# Editing a nanobody against an ArsR family regulator

The target was an ArsR family transcriptional regulator from a Candidatus Bathyarchaeota archaeon.

Target sequence: MNKLQEEDVLISIEDILSSRGRVRILKLLLEQEELNISAIMHKCALNYSAVVYHLGKLVEAGLVKEKRFGKIRIFKIDKNNPVNILLSRVFESLNRIDSSEYKVNDRY

Starting nanobody, numbered sequentially along the chain: QVQLVESGGGLVQPGGRLRLSCAASGFTSDSYLMQWYRQSPGTERELVAAIFQSVDFIDYGDSVKGRFTISRDNAKTTVYLEMNSLKPEDTATYYCSAMEDDAQYWGRGTQVTVSS

Folding the sequences together gives this model.
Amino acid sequence: MNKLQEEDVLISIEDILSSRGRVRILKLLLEQEELNISAIMHKCALNYSAVVYHLGKLVEAGLVKEKRFGKIRIFKIDKNNPVNILLSRVFESLNRIDSSEYKVNDRY
Amino acid sequence: QVQLVESGGGLVQPGGRLRLSCAASGFTSDSYLMQWYRQSPGTERELVAAIFQSVDFIDYGDSVKGRFTISRDNAKTTVYLEMNSLKPEDTATYYCSAMEDDAQYWGRGTQVTVSS
Repeated sequence: MNKLQEEDVLISIEDILSSRGRVRILKLLLEQEELNISAIMHKCALNYSAVVYHLGKLVEAGLVKEKRFGKIRIFKIDKNNPVNILLSRVFESLNRIDSSEYKVNDRY
Repeated sequence: QVQLVESGGGLVQPGGRLRLSCAASGFTSDSYLMQWYRQSPGTERELVAAIFQSVDFIDYGDSVKGRFTISRDNAKTTVYLEMNSLKPEDTATYYCSAMEDDAQYWGRGTQVTVSS
């Protein structure tokens, strides 16, 4: 792995993680693998422009791919992208922490 | 700041065609979404078309699909809307819009009137 790939991932991940709406979409797609725009709008409570913008950013970053079946547009996680593998593990670990009743505020 | 200036609106007969242009400036990256919306008096703004700058990512509103074509000229930072087979129902103020870094920007709009 050369330095350019590592720097591109770090720069790209800062941009990807800089928006709450974009992180919500990415987390949702990591959990459900593929969704259409309508489902993303509903599940994330975002309007069309926001969803399309964030999906464009995720496609540009190589984290999400678009699939088309006639009029139907499906957006799918690229499971072979190592950033998605790492992020999936992070979100899975955070879910275990949240479900364990162990939280800093709960101890006091 | 991002600035958007629409042009190309006017009066046209049903079945006619028009080409709208949106000249854009002030983006800080190549990673932005350009859109056309329209609004008739007494209605909400309606998406017409969208195009993402850096990847091949285009969408259309259902009522214009097959009749309108969105395109861009990257060298000039300009987005176009080719409107064909125009109907009286297409009469509206057409707005260019852009989204970059979670901010949405709007042009002043250009009037399109389709009248027999």

Every structure, gain and loss described here was computed rather than measured.

## CDR loops along the target's Y48–E60 helix

Trial 1 tried F52Y, E100D and D101N on the binder; predicted binding fell sharply from the starting design. F52 had rested on target Y53, G56 and K57, while E100 grazed target Y53 and the D101 backbone hydrogen-bonded to it. No reliable pose emerged, and no single edit could be blamed.

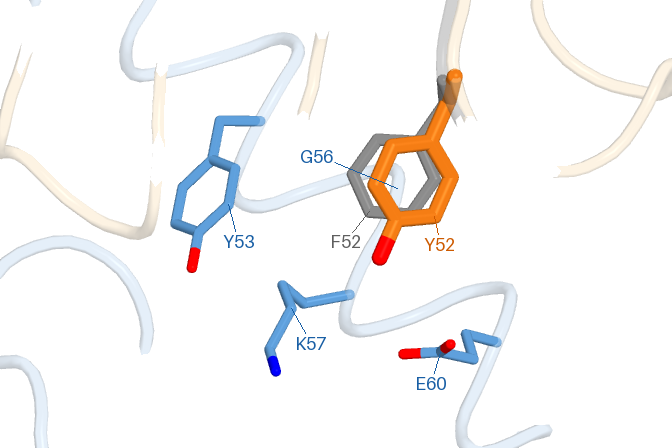
F52Y laid onto the earlier pose, with the old side chain gray, the new one orange, and target Y53, G56, K57 and E60 blue. These views use one predicted model apiece and draw its polar contacts as dashes; the description keeps to bonds found in a majority of the models.

My read on S31A, trial 2: probably a loss in affinity. The serine had hydrogen-bonded to target K57 and E60. The variant's placement was uncertain, but removing the hydroxyl plausibly cost polar contact there.

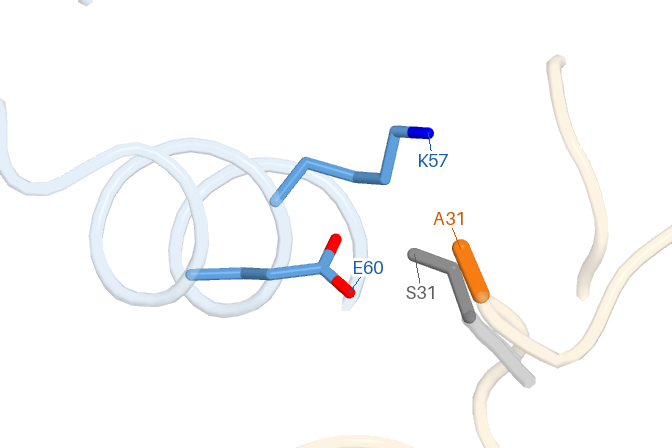
S31A beside target K57 and E60.

With F52Y and D59L in place in trial 3, modelled binding was far worse than for the current lead. D59 had formed a hydrogen bond with target Y48 and a salt bridge with target R73, neither possible for leucine. Without a dependable pose, that loss could not be separated from the effect of the hydroxyl added at binder position 52.

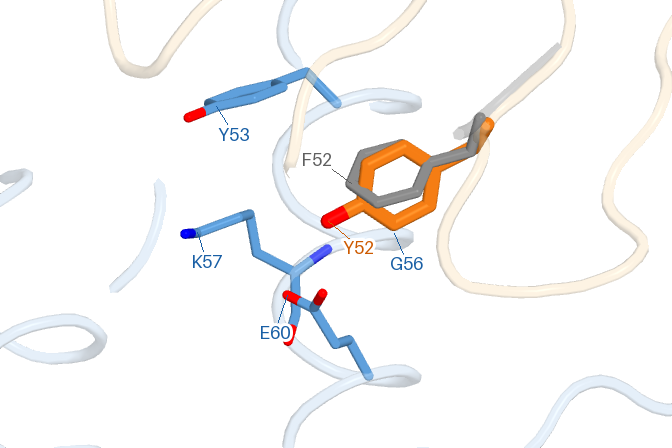
F52Y overlaid on the earlier pose near target Y53, G56, K57 and E60.

Trial 4 tried S54D; binding dropped steeply, per model. S54 had hydrogen-bonded to target E60. Aspartate would set one negative charge against another, a likely cause, although the new complex was unresolved.

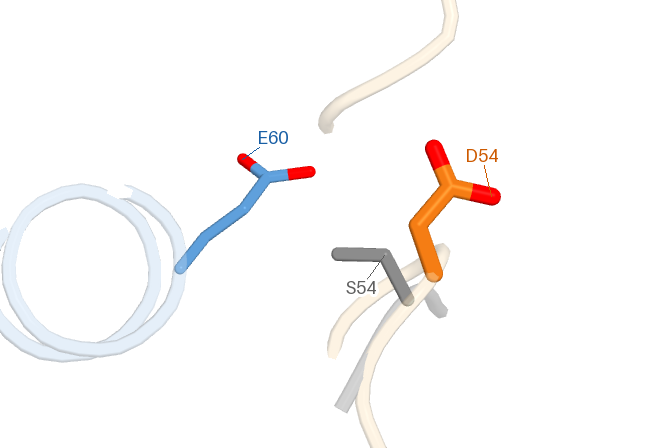
S54D beside target E60.

My read on M99Y, trial 5: a predicted gain in affinity. Like methionine, tyrosine lay against target S49, A50 and Y53, and its rigid ring may have fitted that surface better. Binder I58 and D101 gained hydrogen bonds to target R73 and Y53, respectively. Binder S31 traded its bond to target K57 for packing, and binder D102 lost its bond to target S19. M99Y was carried forward.

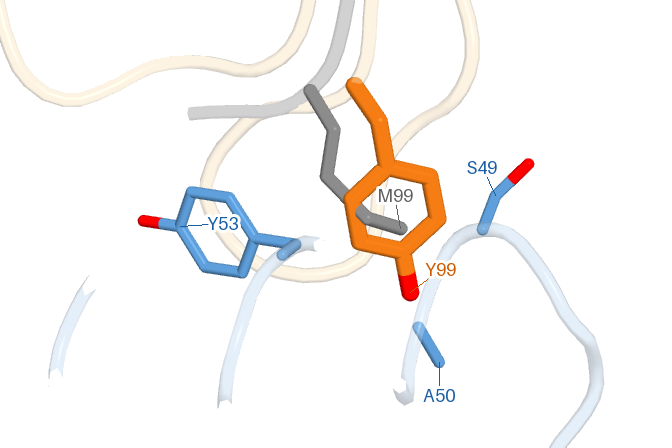
M99Y with target S49, A50 and Y53.

With L33D, S54D and Y99W in trial 6, the target was predicted to be engaged far worse than by the current lead. L33 had touched target S49, V52 and Y53. Burying a charge there, repeating S54D or enlarging the binder's ring at 99 could each have hurt; no trustworthy pose distinguished them.

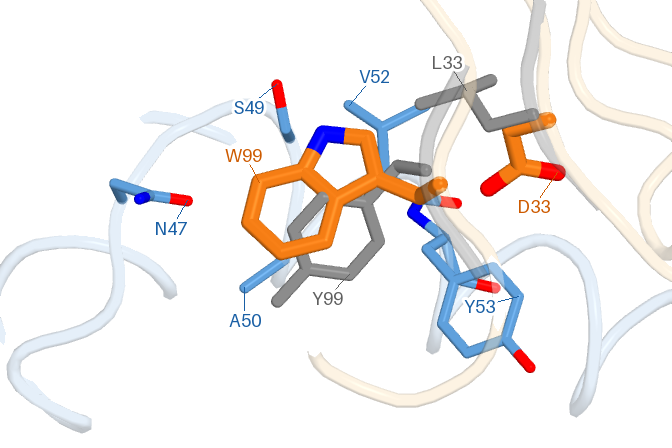
L33D and Y99W laid onto the earlier pose near target S49, A50, V52 and Y53.

## CDR2 and its neighbours, from target Y48 to F75

Trial 7 tried D59N and Y99S; computed binding fell heavily. Asparagine removed the charge that had paired with target R73, and serine removed the ring covering target S49, A50 and Y53. Either might have mattered, and the variant could not be placed reliably.

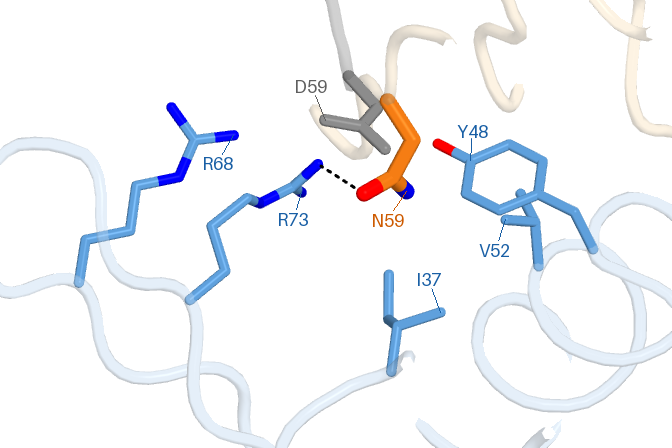
D59N among target I37, Y48, V52, R68 and R73.

My read on V55N with F57Y, trial 8: a large expected loss in affinity. V55 had leaned on target E60, and F57 on target V52, L55, G56 and F75. Both edits added polarity to nonpolar packing groups, a possible explanation that the uncertain pose could not confirm.

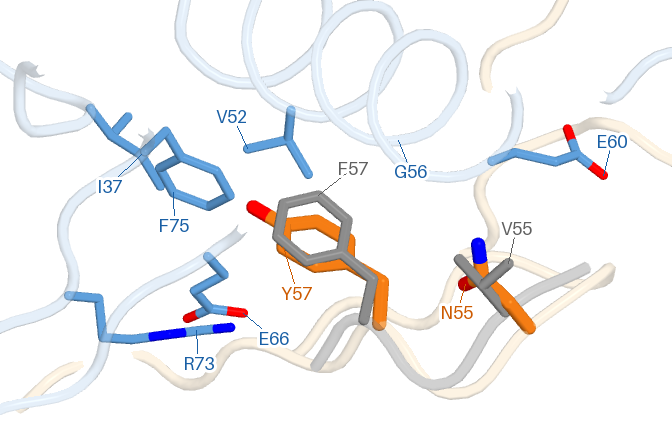
F57Y and V55N near target V52, G56, E60 and F75.

With D59Y alone in trial 9, modelled binding was weaker than for the current lead. Tyrosine lay against target Y48 but gave up the hydrogen bond to it and the salt bridge to target R73. Binder D30 also came near the like-charged target E60. The new packing apparently did not repay those costs in this background.

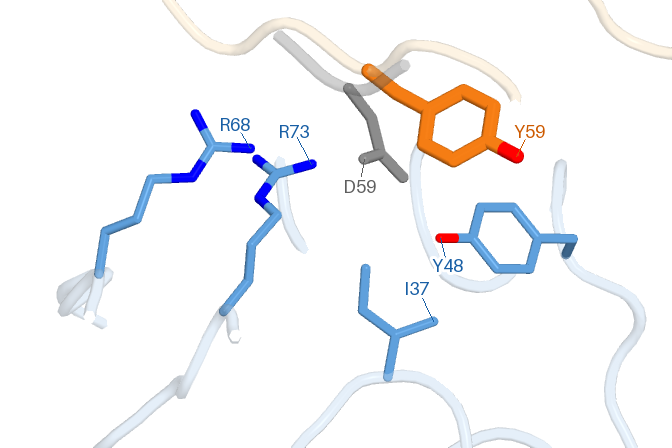
D59Y with target I37, Y48, R68 and R73.

Trial 10 tried F52L, I58H and Y99S; binding dropped sharply, per model. The binder lost aromatic rings at 52 and 99, both of which had met target Y53. I58 had bonded to target R68 and R73 through its backbone, so the histidine's effect was harder to judge, especially with no settled pose.

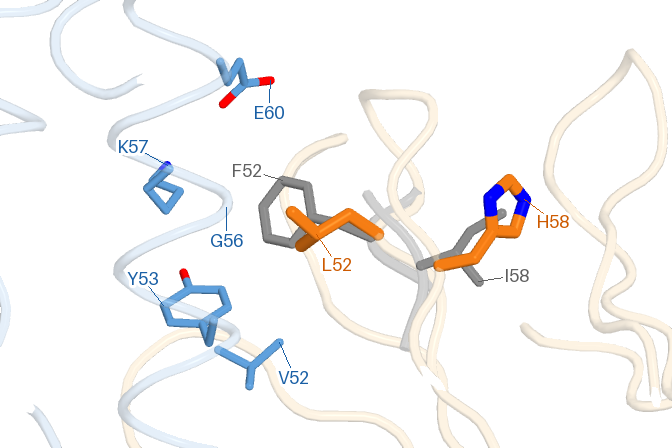
F52L and I58H overlaid on the earlier pose, with target V52, Y53, G56 and K57.

My read on L33Y with I58P, trial 11: probably a large loss in affinity. Tyrosine may have crowded the space leucine filled beside target S49, V52 and Y53. Proline, which lacks a backbone NH, may have disturbed the bonding to target R68 and R73. The modelled arrangement was too uncertain to decide.

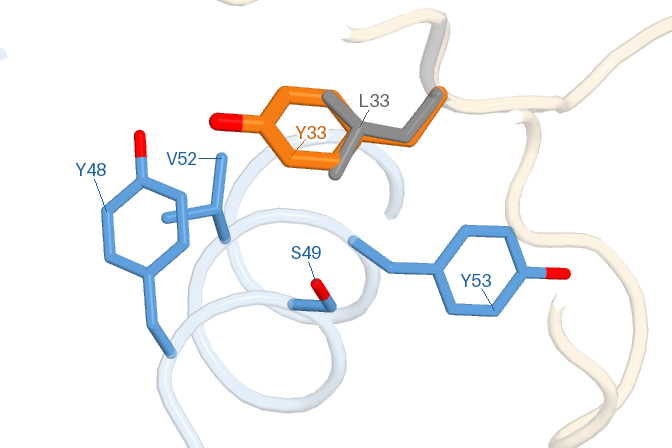
L33Y laid onto the earlier pose near target Y48, S49, V52 and Y53.

With S54Y, V55L and Y99Q in trial 12, predicted binding fell far below the current lead's. Larger side chains replaced the binder's compact pair at target E60, and a flexible amide replaced its ring at target Y53. Crowding and lost packing were both plausible, though no credible pose showed either.

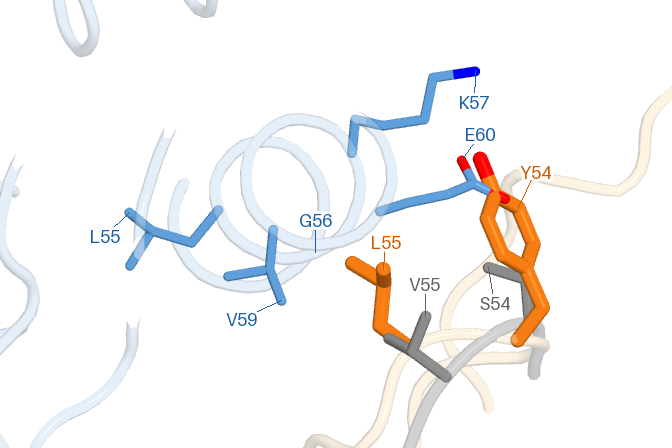
V55L and S54Y overlaid on the earlier pose near target G56, K57, V59 and E60.

Trial 13 tried Y32F, F57D and D59F; computed binding dropped steeply. Y32 had only brushed target Y53. I suspected the other edits more, since F57D brought charge to the nonpolar patch around target F75 and D59F removed the salt bridge to target R73. The geometry remained undetermined.

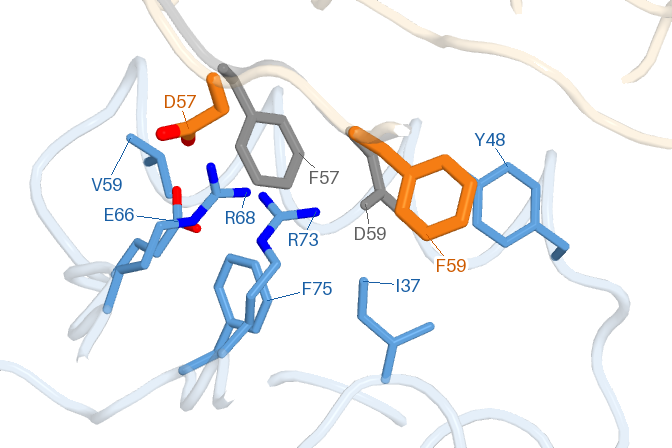
F57D and D59F laid onto the earlier pose near target Y48, E66, R73 and F75.

My read on F57M, D59Y and E100R, trial 14: a predicted gain in affinity. M57 kept phenylalanine's contacts with target G56 and F75, left target V52 and L55, and reached target V59. Y59 now nestled against target I37, Y48, V52 and R73, while R100, like the glutamate before it, scarcely met target Y53. Binder D30 again approached target E60.

Since D59Y alone had lost ground, flexible methionine may have made room for the tyrosine, but no variant separated that from an effect of E100R. All three edits joined the current lead.

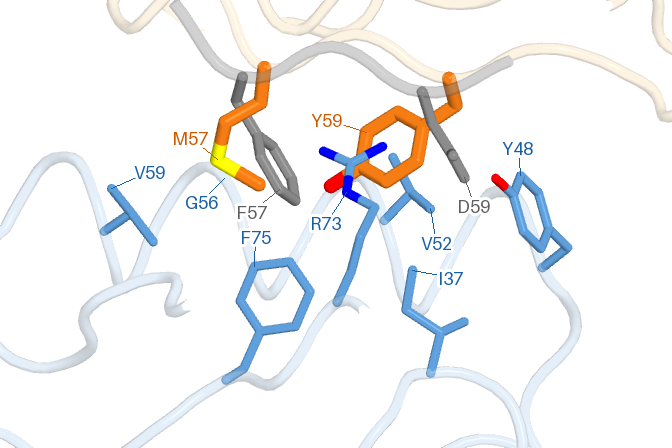
F57M and D59Y among target I37, Y48, V52, V59, R73 and F75.

## Around target E60 and Y53

With D30N and A103G in trial 15, the target was engaged better than by the current lead, per model. Asparagine removed the negative charge near target E60, though neither new residue held a steady target contact. Binder D101 gained a salt bridge to target R22 and packing against target Y53, while also nearing the like-charged target D15. Relieved repulsion or a more flexible CDR3 could have explained the gain. Both edits were kept.

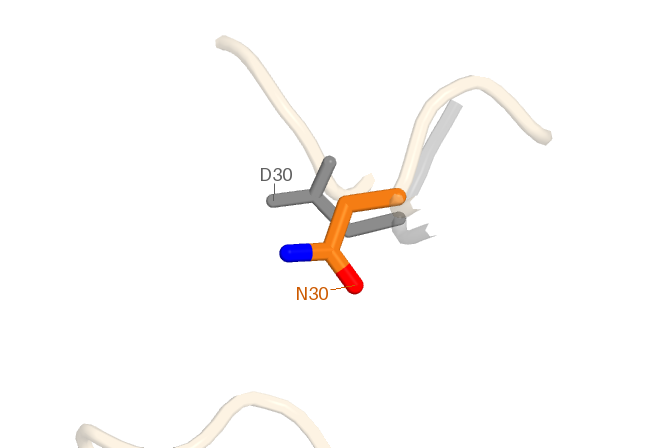
D30N, with no target residue close enough to be drawn.

Trial 16 tried V55W; predicted binding fell sharply. Valine had sat against target E60, whereas tryptophan only skimmed target V59. The bulky ring probably could not fit where valine had.

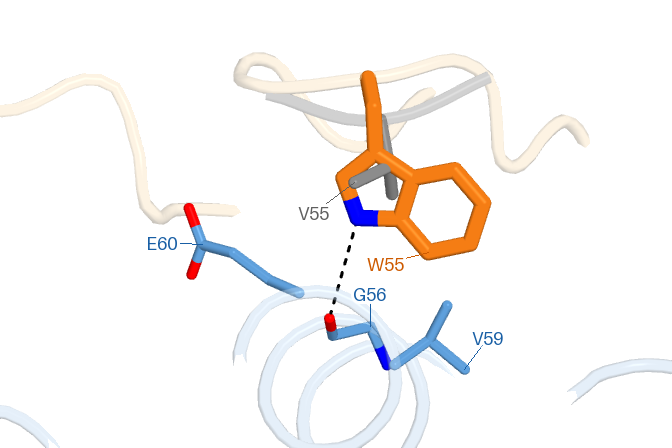
V55W beside target G56, V59 and E60.

My read on F52N, trial 17: a large computed loss in affinity. The phenyl ring had covered target Y53, G56 and K57, where glycine's lack of a side chain lets a flat group approach the helix closely. Small, polar asparagine presumably could not fill that space, and it yielded no reliable pose.

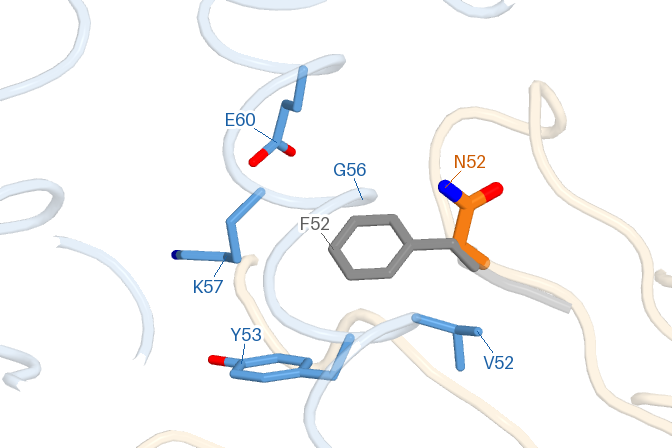
F52N overlaid on the earlier pose near target Y53, G56 and K57.

With Y99H in trial 18, modelled binding was far worse than for the current lead. Histidine stayed against target Y53 and hydrogen-bonded to target S49, but lost tyrosine's packing with target S49 and A50. Binder Y37 lost its bond to target S49, and binder R100 its packing with target Y53. The smaller, more polar ring seemed a poor substitute.

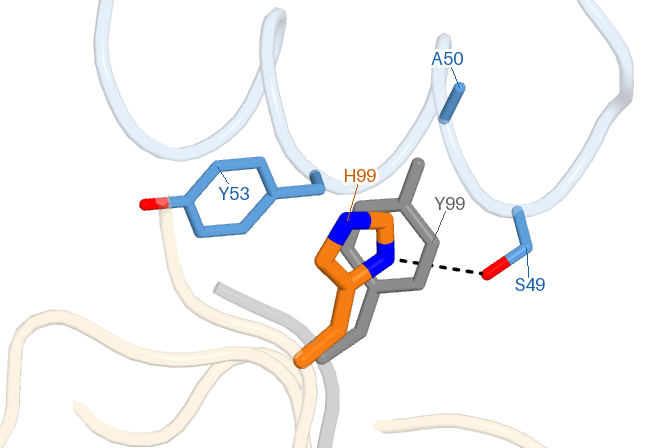
Y99H with target S49, A50 and Y53.

## The whole interface

The best design came from trial 15 and carried D30N, F57M, D59Y, M99Y, E100R and A103G. It was predicted to bind far better than the start, with a confidently modelled interface.

Final sequence: QVQLVESGGGLVQPGGRLRLSCAASGFTSNSYLMQWYRQSPGTERELVAAIFQSVDMIYYGDSVKGRFTISRDNAKTTVYLEMNSLKPEDTATYYCSAYRDDGQYWGRGTQVTVSS

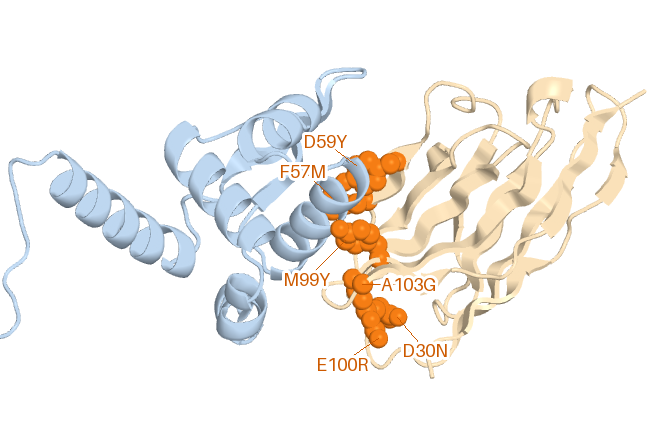
The final complex, with the target pale blue, the binder pale orange, and side chains that differ from the start as orange spheres.

The predictions favored a binder that covers the target's Y48–E60 helix with aromatic and nonpolar side chains. Single edits supported phenylalanine at binder position 52 and tyrosine at 99, with binder L33 packed alongside. Binder M57 and Y59 extended that surface toward target I37, R73 and F75, and were favored as a set with R100; without those partners, aspartate did better than tyrosine at 59.

Around this core, the predictions favored compact binder residues at target E60: serines at 31 and 54 for hydrogen bonds, and valine at 55 for packing. The best design also held target S49 through binder Q35 and Y37, target R73 through the binder's I58 backbone, and target R22 and Y53 through binder D101. Neutral N30 and flexible G103 helped as a pair. The changes to avoid were negative charge facing target E60, a bulky ring at binder position 55, loss of the hydroxyl at 31, and smaller polar replacements for the rings at 52 and 99.